The starting design was a 123-residue nanobody modelled against PqqD, the peptide chaperone of pyrroloquinoline quinone biosynthesis, from Streptomyces.

Target sequence: MTCWRLRPGVRLIHDSVRDAGVLLHPDGVLILNETGARVLALCDGNTDLVAIADALSRAYDAVPLHDLRDFLDALARRRLIERAHP

Starting design: QVQLQESGGGLVQPGGSLRLSCAASGFTISRYSMNWVRQAPGEGREWVSSIDNNSGKTYYADSVKGRFTIARDNVKNTLYLLMDSLKSDDTAVYYCARAGPGIIYDPGGFASWGQGTQVTVSS

Here is the predicted structure of the unmutated complex.
């Protein structure tokens, strides 16, 4: 079971001007779509991939697990999120 | 293999119009947020426009809002930038870029870039 959390120095905020989630980090800013922002809000160190997908399907159209995995893996490779064990 | 190829640039007078195209291969364009980014000589890259894969919402830099339109054709797997009311400040190489999943704009992390197409606006 793999869970994720934001790395130290990385913050998720909402930018009301763009009406978008924004991931702030020391090297810059990522602008997220609504799904990406919701996924990162669920990265609390205790929510695994399947639980994130289930939570998204309750609020949004179903998100394929491979797209979700690719998103999280890309952010982990960028050292914006890190794996966590509950 | 992911490839992006821009075309449609050229020399145009101020107030003129151009349509840029970006042909994508190796992936389905509708599954990713797509971007136009430009770079004038001696300057850094400037984000121009995005289209979101989820909602289809479009986003524009303030400098181009009301003048440029981003669009995609999922059948042709092609991204477009329709540019109207062109100004000399729009002179740049224009790049098509694919964002990662869940991301609209990431200046440090676009997964794929095209080679660019030159747009020159001069009187």
């Amino acid at each position: 079971m793999t869970c994720w959390r934001l790395r130290p120095g990385v913050r998720l905020i909402h930018d009301s001007v763009r009406d978008a989630g924004v991931l702030l980090h020391p090297d810059g800013v990522l602008i997220l779509n609504e799904t990406g922002a919701r996924v990162l809000a669920l990265c609390d160190g205790n929510t695994d991939l399947v639980a994130i997908a289930d939570a998204l399907s309750r609020a949004y159209d179903a998100v394929p697990l491979h797209d979700l995995r690719d998103f999280l893996d890309a952010l982990a490779r960028r050292r914006l999120i890190e794996r966590a064990h509950p | 293999q992911v490839q992006l190829q821009e075309s449609g640039g050229g020399l145009v007078q101020p107030g003129g119009s151009l349509r840029l195209s970006c042909a994508a291969s190796g992936f389905t364009i509708s599954r990713y947020s797509m971007n136009w980014v430009r770079q004038a000589p001696g300057e850094g890259r400037e984000w121009v426009s995005s289209i979101d894969n989820n909602s289809g919402k479009t986003y524009y830099a303030d400098s181009v809002k009301g003048r440029f339109t981003i669009a995609r054709d999922n059948v042709k797997n092609t991204l477009y930038l329709l540019m109207d009311s062109l100004k000399s400040d729009d002179t740049a190489v224009y790049y098509c870029a694919r964002a990662g999943p869940g991301i609209i704009y990431d200046p440090g992390g676009f997964a794929s870039w095209g080679q660019g197409t030159q747009v020159t606006v001069s009187s």

Residues are numbered sequentially along each chain, not by an antibody scheme. The binder's CDR3 lay along a target strand, making backbone hydrogen bonds from Gly102 to target Asn33 and from Ile104 and Tyr105 to target Ile31. Its Ile103 rested against target Leu30 and Phe71, and its Asp106 formed a salt bridge with target Arg78. From CDR2, Asp52 hydrogen-bonded to target Asn33. All structures and binding changes described here were computed, not observed. Each candidate was made from, and compared with, the best design so far, termed the template.

Once binder Arg31 was changed to Lys in CDR1, the predicted interaction stayed about the same. Neither side chain made a steady contact with the target, and the positive charge was conserved, so there was probably little to gain or lose. The template kept Arg31.

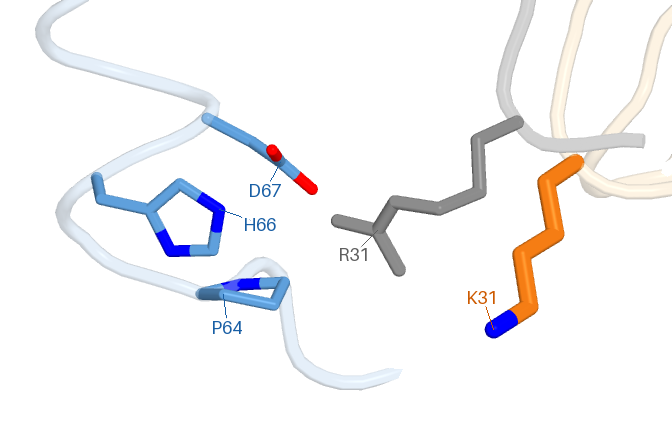
Arg31 to Lys, with the old side chain in gray, the new one in orange, and target Pro64, His66 and Asp67 in blue. These views use one predicted model apiece and draw its polar contacts as dashes; the text follows the consensus of the predictions, so the two can differ.

Under the replacement of Asp52 by Asn in CDR2, predicted affinity rose sharply. The residue's hydrogen bond moved from target Asn33 to Glu34. Binder Asn54 gained contacts with target Asn33 and the Glu34 backbone, and binder Tyr32 bonded to target Asp67. Removing a negative charge near the acidic Glu34 plausibly let the loop settle against the target. This candidate became the template.

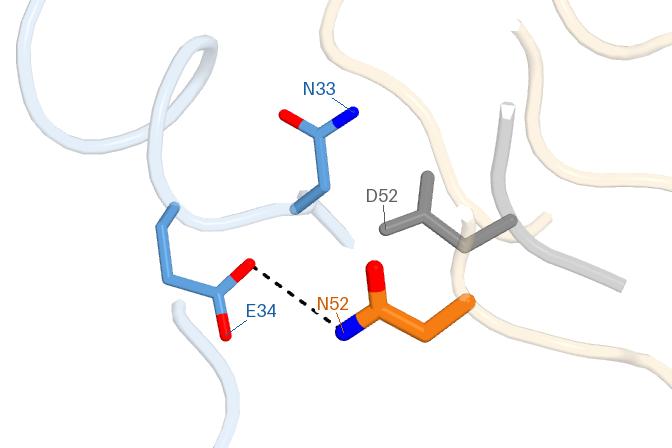
Asp52 to Asn, with target Asn33 and Glu34.

Following the change of binder Asn52 to Tyr, computed binding was greatly reduced. Asparagine had bonded to target Glu34, whereas the tyrosine candidate could not be placed with confidence. The ring may have been too large for the site, although no reliable contacts were available to show this.

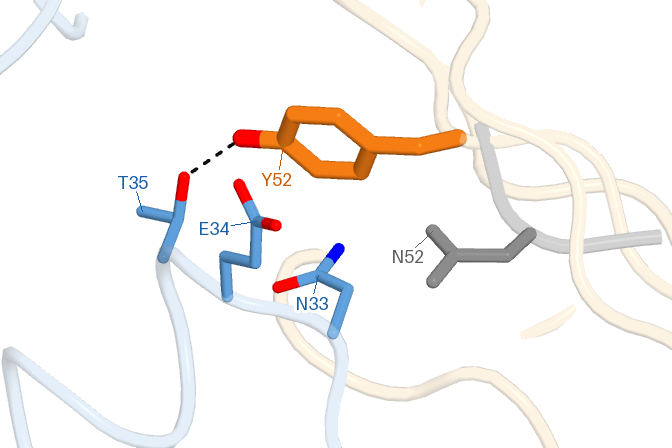
Asn52 to Tyr, with target Asn33, Glu34 and Thr35.

The candidate combining Asn53 to Gln in CDR2 with Gly102 to Tyr in CDR3 showed reduced predicted binding. Tyr102 kept the backbone bond to target Asn33 and packed widely, reaching target Thr35, Asp67 and Phe71 among others. Gln53, however, lost the hydrogen bond to target Asn33, and the recently gained contacts of binder Tyr32 and Asn54 disappeared. The new contacts apparently did not repay these losses, but neither replacement could be blamed individually.

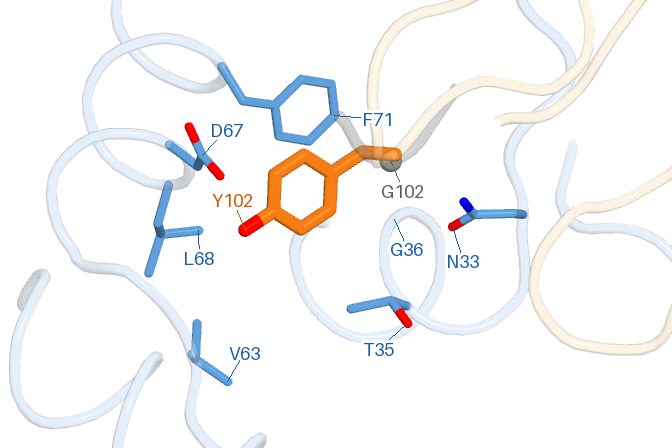
Gly102 to Tyr, with target residues including Asn33, Thr35, Asp67 and Phe71.

Once binder Asp106 was changed to Asn, the modelled interaction was undermined. Packing against target Leu30 persisted, but the salt bridge to target Arg78 became a hydrogen bond. Since the two side chains are almost the same shape, the loss probably reflected the missing charge.

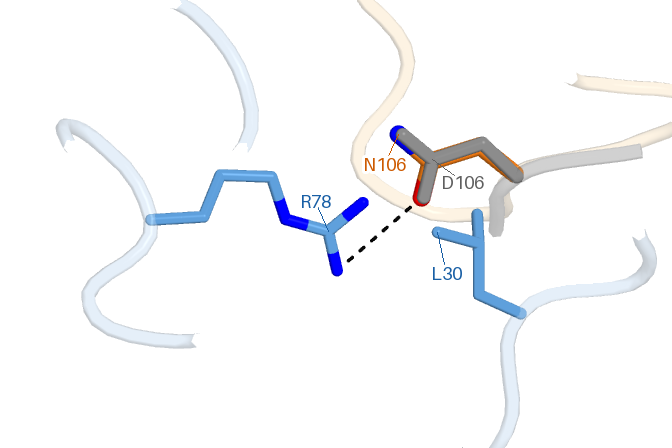
Asp106 to Asn, with target Leu30 and Arg78.

Under the paired CDR2 replacements Ser55 to Thr and Tyr59 to Leu, expected affinity went down. Residue 55 only grazed target Glu34 in either form. Tyr59 had packed against target Arg18 and bonded to its backbone, whereas leucine scarcely reached it. The bond from binder Tyr32 to target Asp67 was also lost. This comparison alone could not divide the cost between the two replacements.

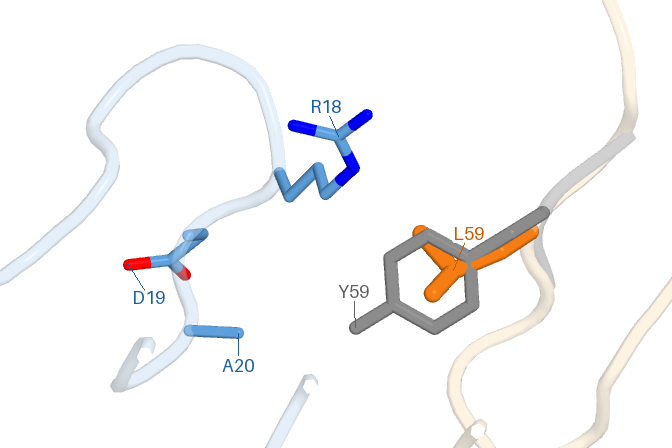
Tyr59 to Leu, with target Arg18, Asp19 and Ala20.

Following the change of Lys57 to Gln in CDR2, predicted binding was reduced. Both residues made only glancing contact with target Arg18 and Asp19, so the contacts did not explain the result. A longer-range attraction between the lysine and Asp19 may have been lost.

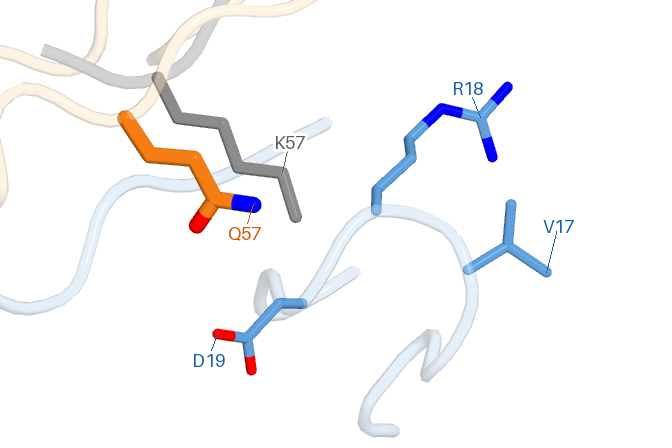
Lys57 to Gln, with target Val17, Arg18 and Asp19.

The candidate carrying Asn54 to Glu in CDR2 showed improved computed binding. Glutamate kept the contacts with target Asn33 and Glu34 and extended to target Thr35, bonding to both its backbone and its side chain. Glu34 and Thr35 begin a helix, where exposed backbone amides commonly welcome a carboxylate, and this may have outweighed the nearby like charge of Glu34. Glu54 was carried forward.

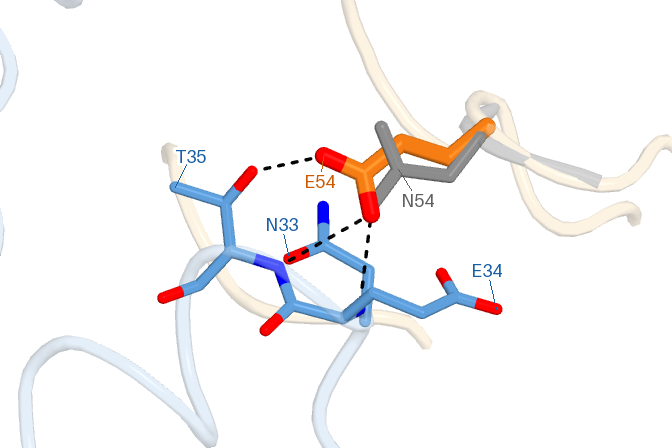
Asn54 to Glu, with target Asn33, Glu34 and Thr35.

Once Ile104 to Val and Gly108 to Gln were introduced together in CDR3, the predicted interaction was strengthened. Valine preserved the backbone bond to target Ile31 and the packing along Ile31, Leu32 and Asn33. Gln108 lay against target Arg78, which glycine had hardly reached. Binder Pro107 also gained packing with target Val29 and Leu30, as did binder Asn52 with target Asn33. Both replacements entered the template, their separate effects unresolved by this comparison.

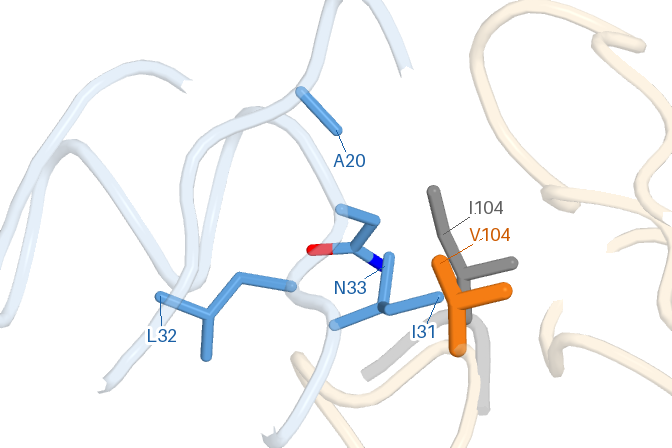
Ile104 to Val, with target Ala20, Ile31, Leu32 and Asn33.

Under the reversal of binder Val104 to Ile, with Gln108 retained, modelled affinity fell. Residue 104 touched the same partners, and Gln108 gained a hydrogen bond to target Arg78. However, binder Asn52 lost its hold on target Asn33 and Glu34, and binder Pro107 left target Val29. Valine was thus preferred in its own right, perhaps because its smaller size let neighbouring parts of the interface sit closer.

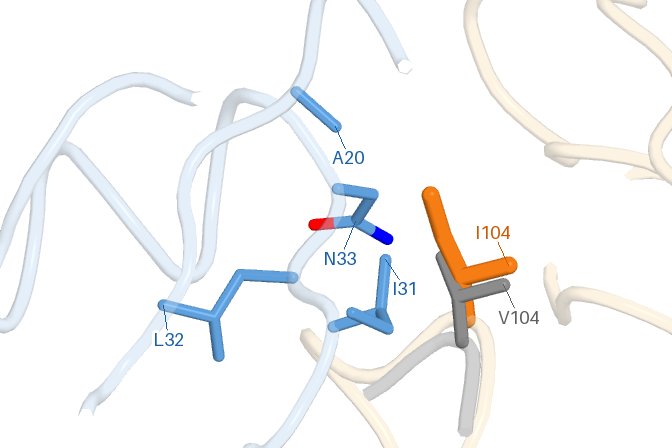
Val104 to Ile, with target Ala20, Ile31, Leu32 and Asn33.

Following the change of binder Ile103 to Tyr, predicted binding was much reduced. Tyrosine still met target Leu30 and Phe71 and added Leu32, but binder Val104 lost that same leucine, and binder Pro107 lost target Val29 and Leu30. The larger, more polar side chain seemed to make its extra contact at the expense of its CDR3 neighbours.

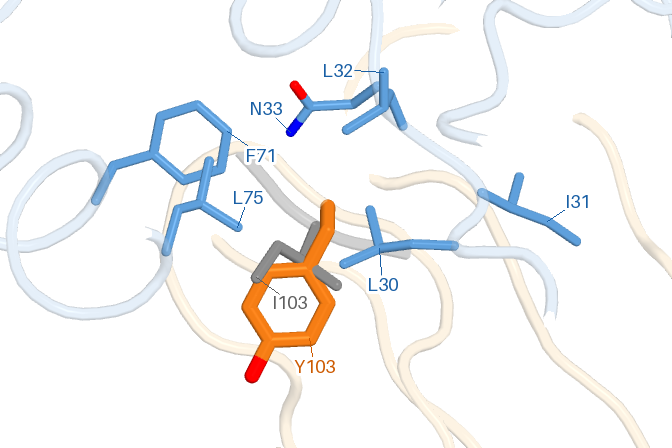
Ile103 to Tyr, with target residues including Leu30, Leu32, Phe71 and Leu75.

The candidate with binder Val104 changed to Trp showed far weaker computed binding. Valine had fitted along target Ile31 to Asn33, but no trustworthy arrangement emerged with tryptophan. Together with the preference for valine over isoleucine, this suggested that there was little room beside the paired backbones.

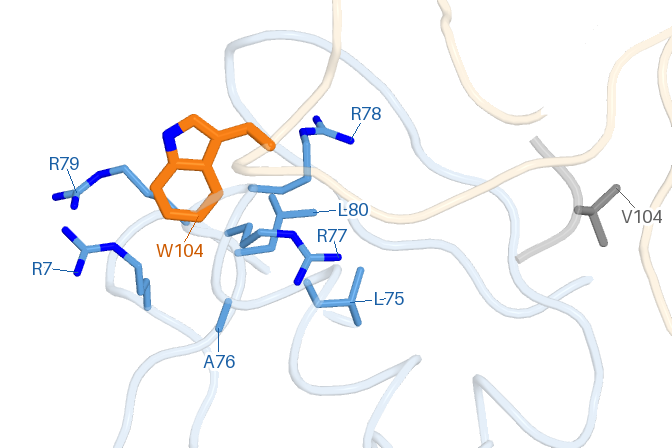
Val104 to Trp, laid onto the template's pose, with target Arg7 and Leu75 through Leu80.

Once binder Ser55 was changed to Phe, the predicted interaction was severely undermined. Like serine, phenylalanine only brushed target Glu34. Elsewhere, binder Asn52 lost target Asn33 and Glu34, and binder Arg31 lost the salt bridge it made with target Asp67 in this template. Although binder Lys57 gained bonds to target Asp19, the ring appeared to disturb the seating of the loops while adding no packing of its own.

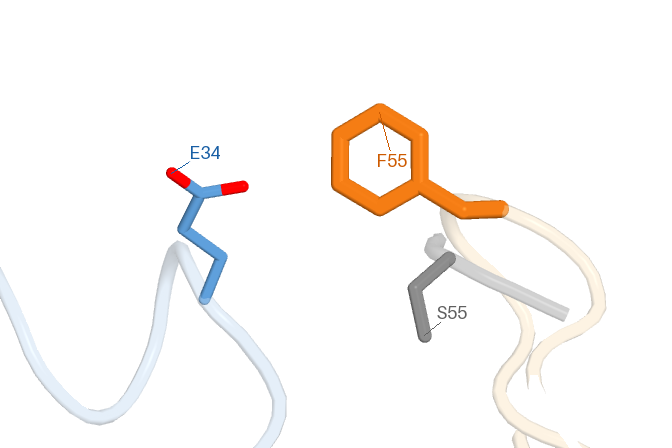
Ser55 to Phe, with target Glu34.

Under the replacement of Tyr105 by Val in CDR3, expected affinity dropped steeply. Tyrosine had both bonded to the backbone of target Ile31 and packed against it, while the valine candidate had no dependable placement. Valine can form the same backbone bond in principle, so the ring's packing or its support of the loop was the likelier loss.

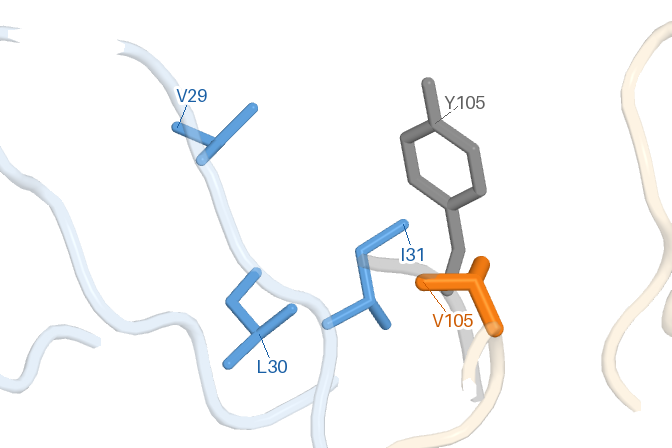
Tyr105 to Val, with target Val29, Leu30 and Ile31.

Following the binder replacements Tyr59 to Trp and Gly102 to Pro, modelled binding was greatly reduced. The original residues had bonded to the backbones of target Arg18 and Asn33, respectively, and the new complex was too uncertain to interpret. Proline restricts the backbone and lacks an amide hydrogen, while tryptophan adds bulk, so either or both could have been responsible.

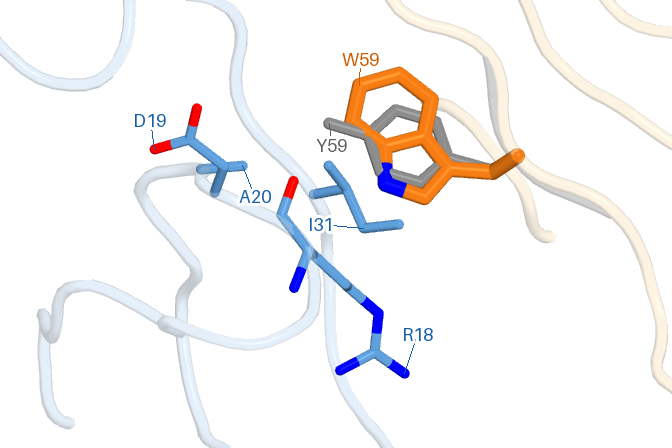
Tyr59 to Trp, laid onto the template's pose, with target Arg18, Asp19, Ala20 and Ile31.

The candidate with binder Tyr59 to Leu alone showed essentially unchanged predicted binding. Leucine gave up the bond to the backbone of target Arg18 but packed against target Arg18 and Ile31, while binder Asn52 lost its packing with target Asn33. Hydrophobic contact apparently compensated. This cast suspicion on Thr55 in the earlier pairing, although the template had since changed. Tyr59 was retained.

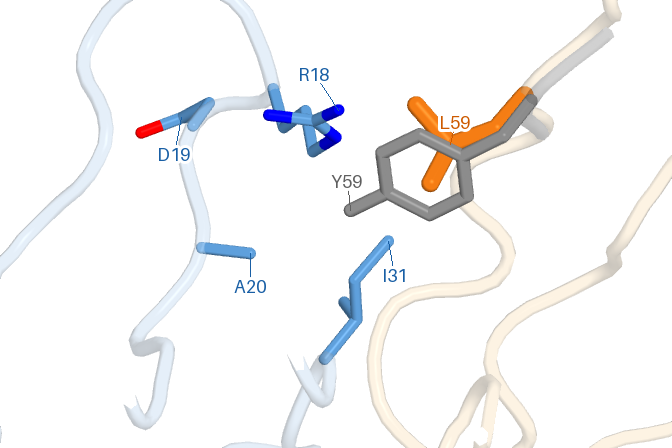
Tyr59 to Leu, with target Arg18, Asp19, Ala20 and Ile31.

Once binder Asn53 was changed to Arg, the computed interaction was weakened substantially. Asparagine had hydrogen-bonded to target Asn33, and with arginine the binder's position could not be established. A long, charged side chain may not have fitted where a short amide did, which was also compatible with the loss of that bond in the earlier Gln53 candidate.

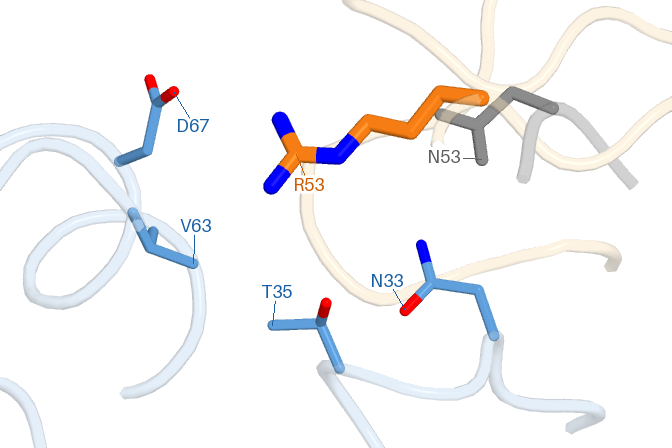
Asn53 to Arg, with target Asn33, Thr35, Val63 and Asp67.

Under the change of binder Ser55 to Lys, predicted affinity went down. Lysine formed a salt bridge with target Glu34, which serine had merely skirted, and binder Gln108 gained a bond to target Arg78. Yet binder Asn52 lost its contacts, as it had with Phe55, and binder Tyr59 lost its bond to target Arg18. The new charge pair seemed to be worth less than the contacts it displaced.

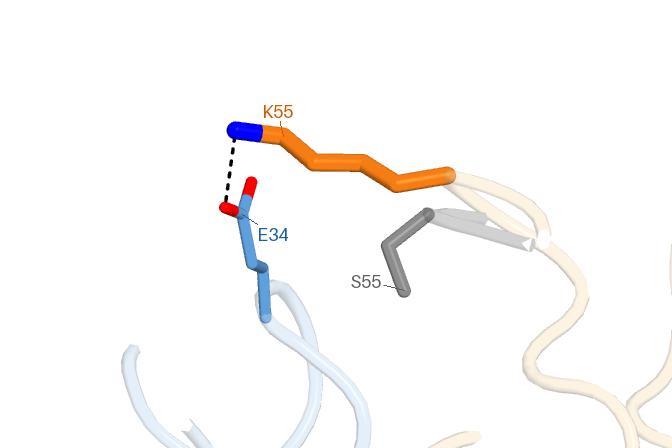
Ser55 to Lys, with target Glu34.

Following the change of binder Tyr59 to Ala, modelled binding was sharply reduced. Alanine made no lasting contact in place of those with target Arg18, and binder Asn52 and Pro107 lost packing as well. Set beside the tolerated leucine, this implied that the position needed enough bulk to reach the target more than it needed a hydroxyl group.

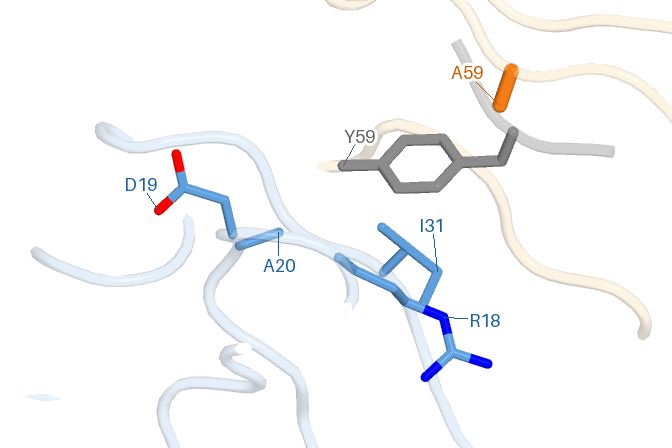
Tyr59 to Ala, with target Arg18, Asp19, Ala20 and Ile31.

The best design overall carried Asp52 to Asn, Asn54 to Glu, Ile104 to Val and Gly108 to Gln. It was predicted to bind far better than the starting design, and its interface was modelled with confidence.

Final design: QVQLQESGGGLVQPGGSLRLSCAASGFTISRYSMNWVRQAPGEGREWVSSINNESGKTYYADSVKGRFTIARDNVKNTLYLLMDSLKSDDTAVYYCARAGPGIVYDPQGFASWGQGTQVTVSS

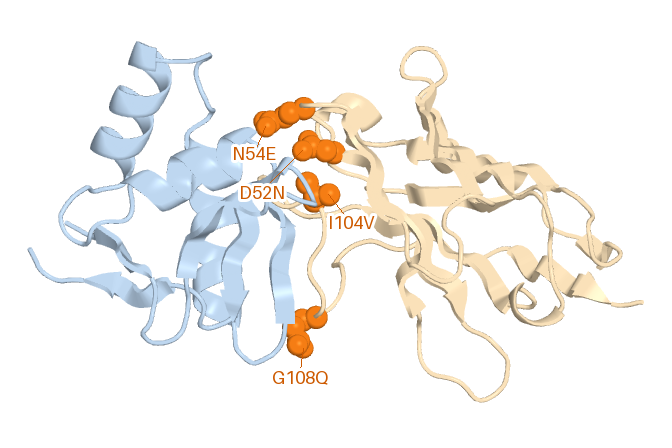
The final complex, with the target in pale blue, the binder in pale orange, and side chains that differ from the start as orange spheres.

Taken together, the predictions favoured a binder whose CDR3 paired its backbone with target Ile31 and Asn33 through positions 102, 104 and 105. Along this stretch they preferred isoleucine at 103 against target Leu30 and Phe71, a compact valine at 104 and tyrosine at 105. Target Arg78 was best met by a negative charge at 106, with Gln108 alongside, although the glutamine was never assessed alone. Glycine remained at 102, where alternatives were tried only in pairs.

In CDR2, the predictions favoured short neutral amides at 52 and 53 facing target Asn33 and Glu34, and a glutamate at 54 reaching the start of the target helix. They also favoured a small serine at 55, a lysine at 57 near target Asp19, and a side chain as substantial as tyrosine or leucine at 59 against target Arg18. They argued against large side chains at binder positions 52, 53, 55, 103 and 104, against neutralising 57 or 106, and against shrinking 59 to alanine or 105 to valine. An added contact, even a salt bridge, tended to be disfavoured when it came at the cost of those already made by neighbouring residues.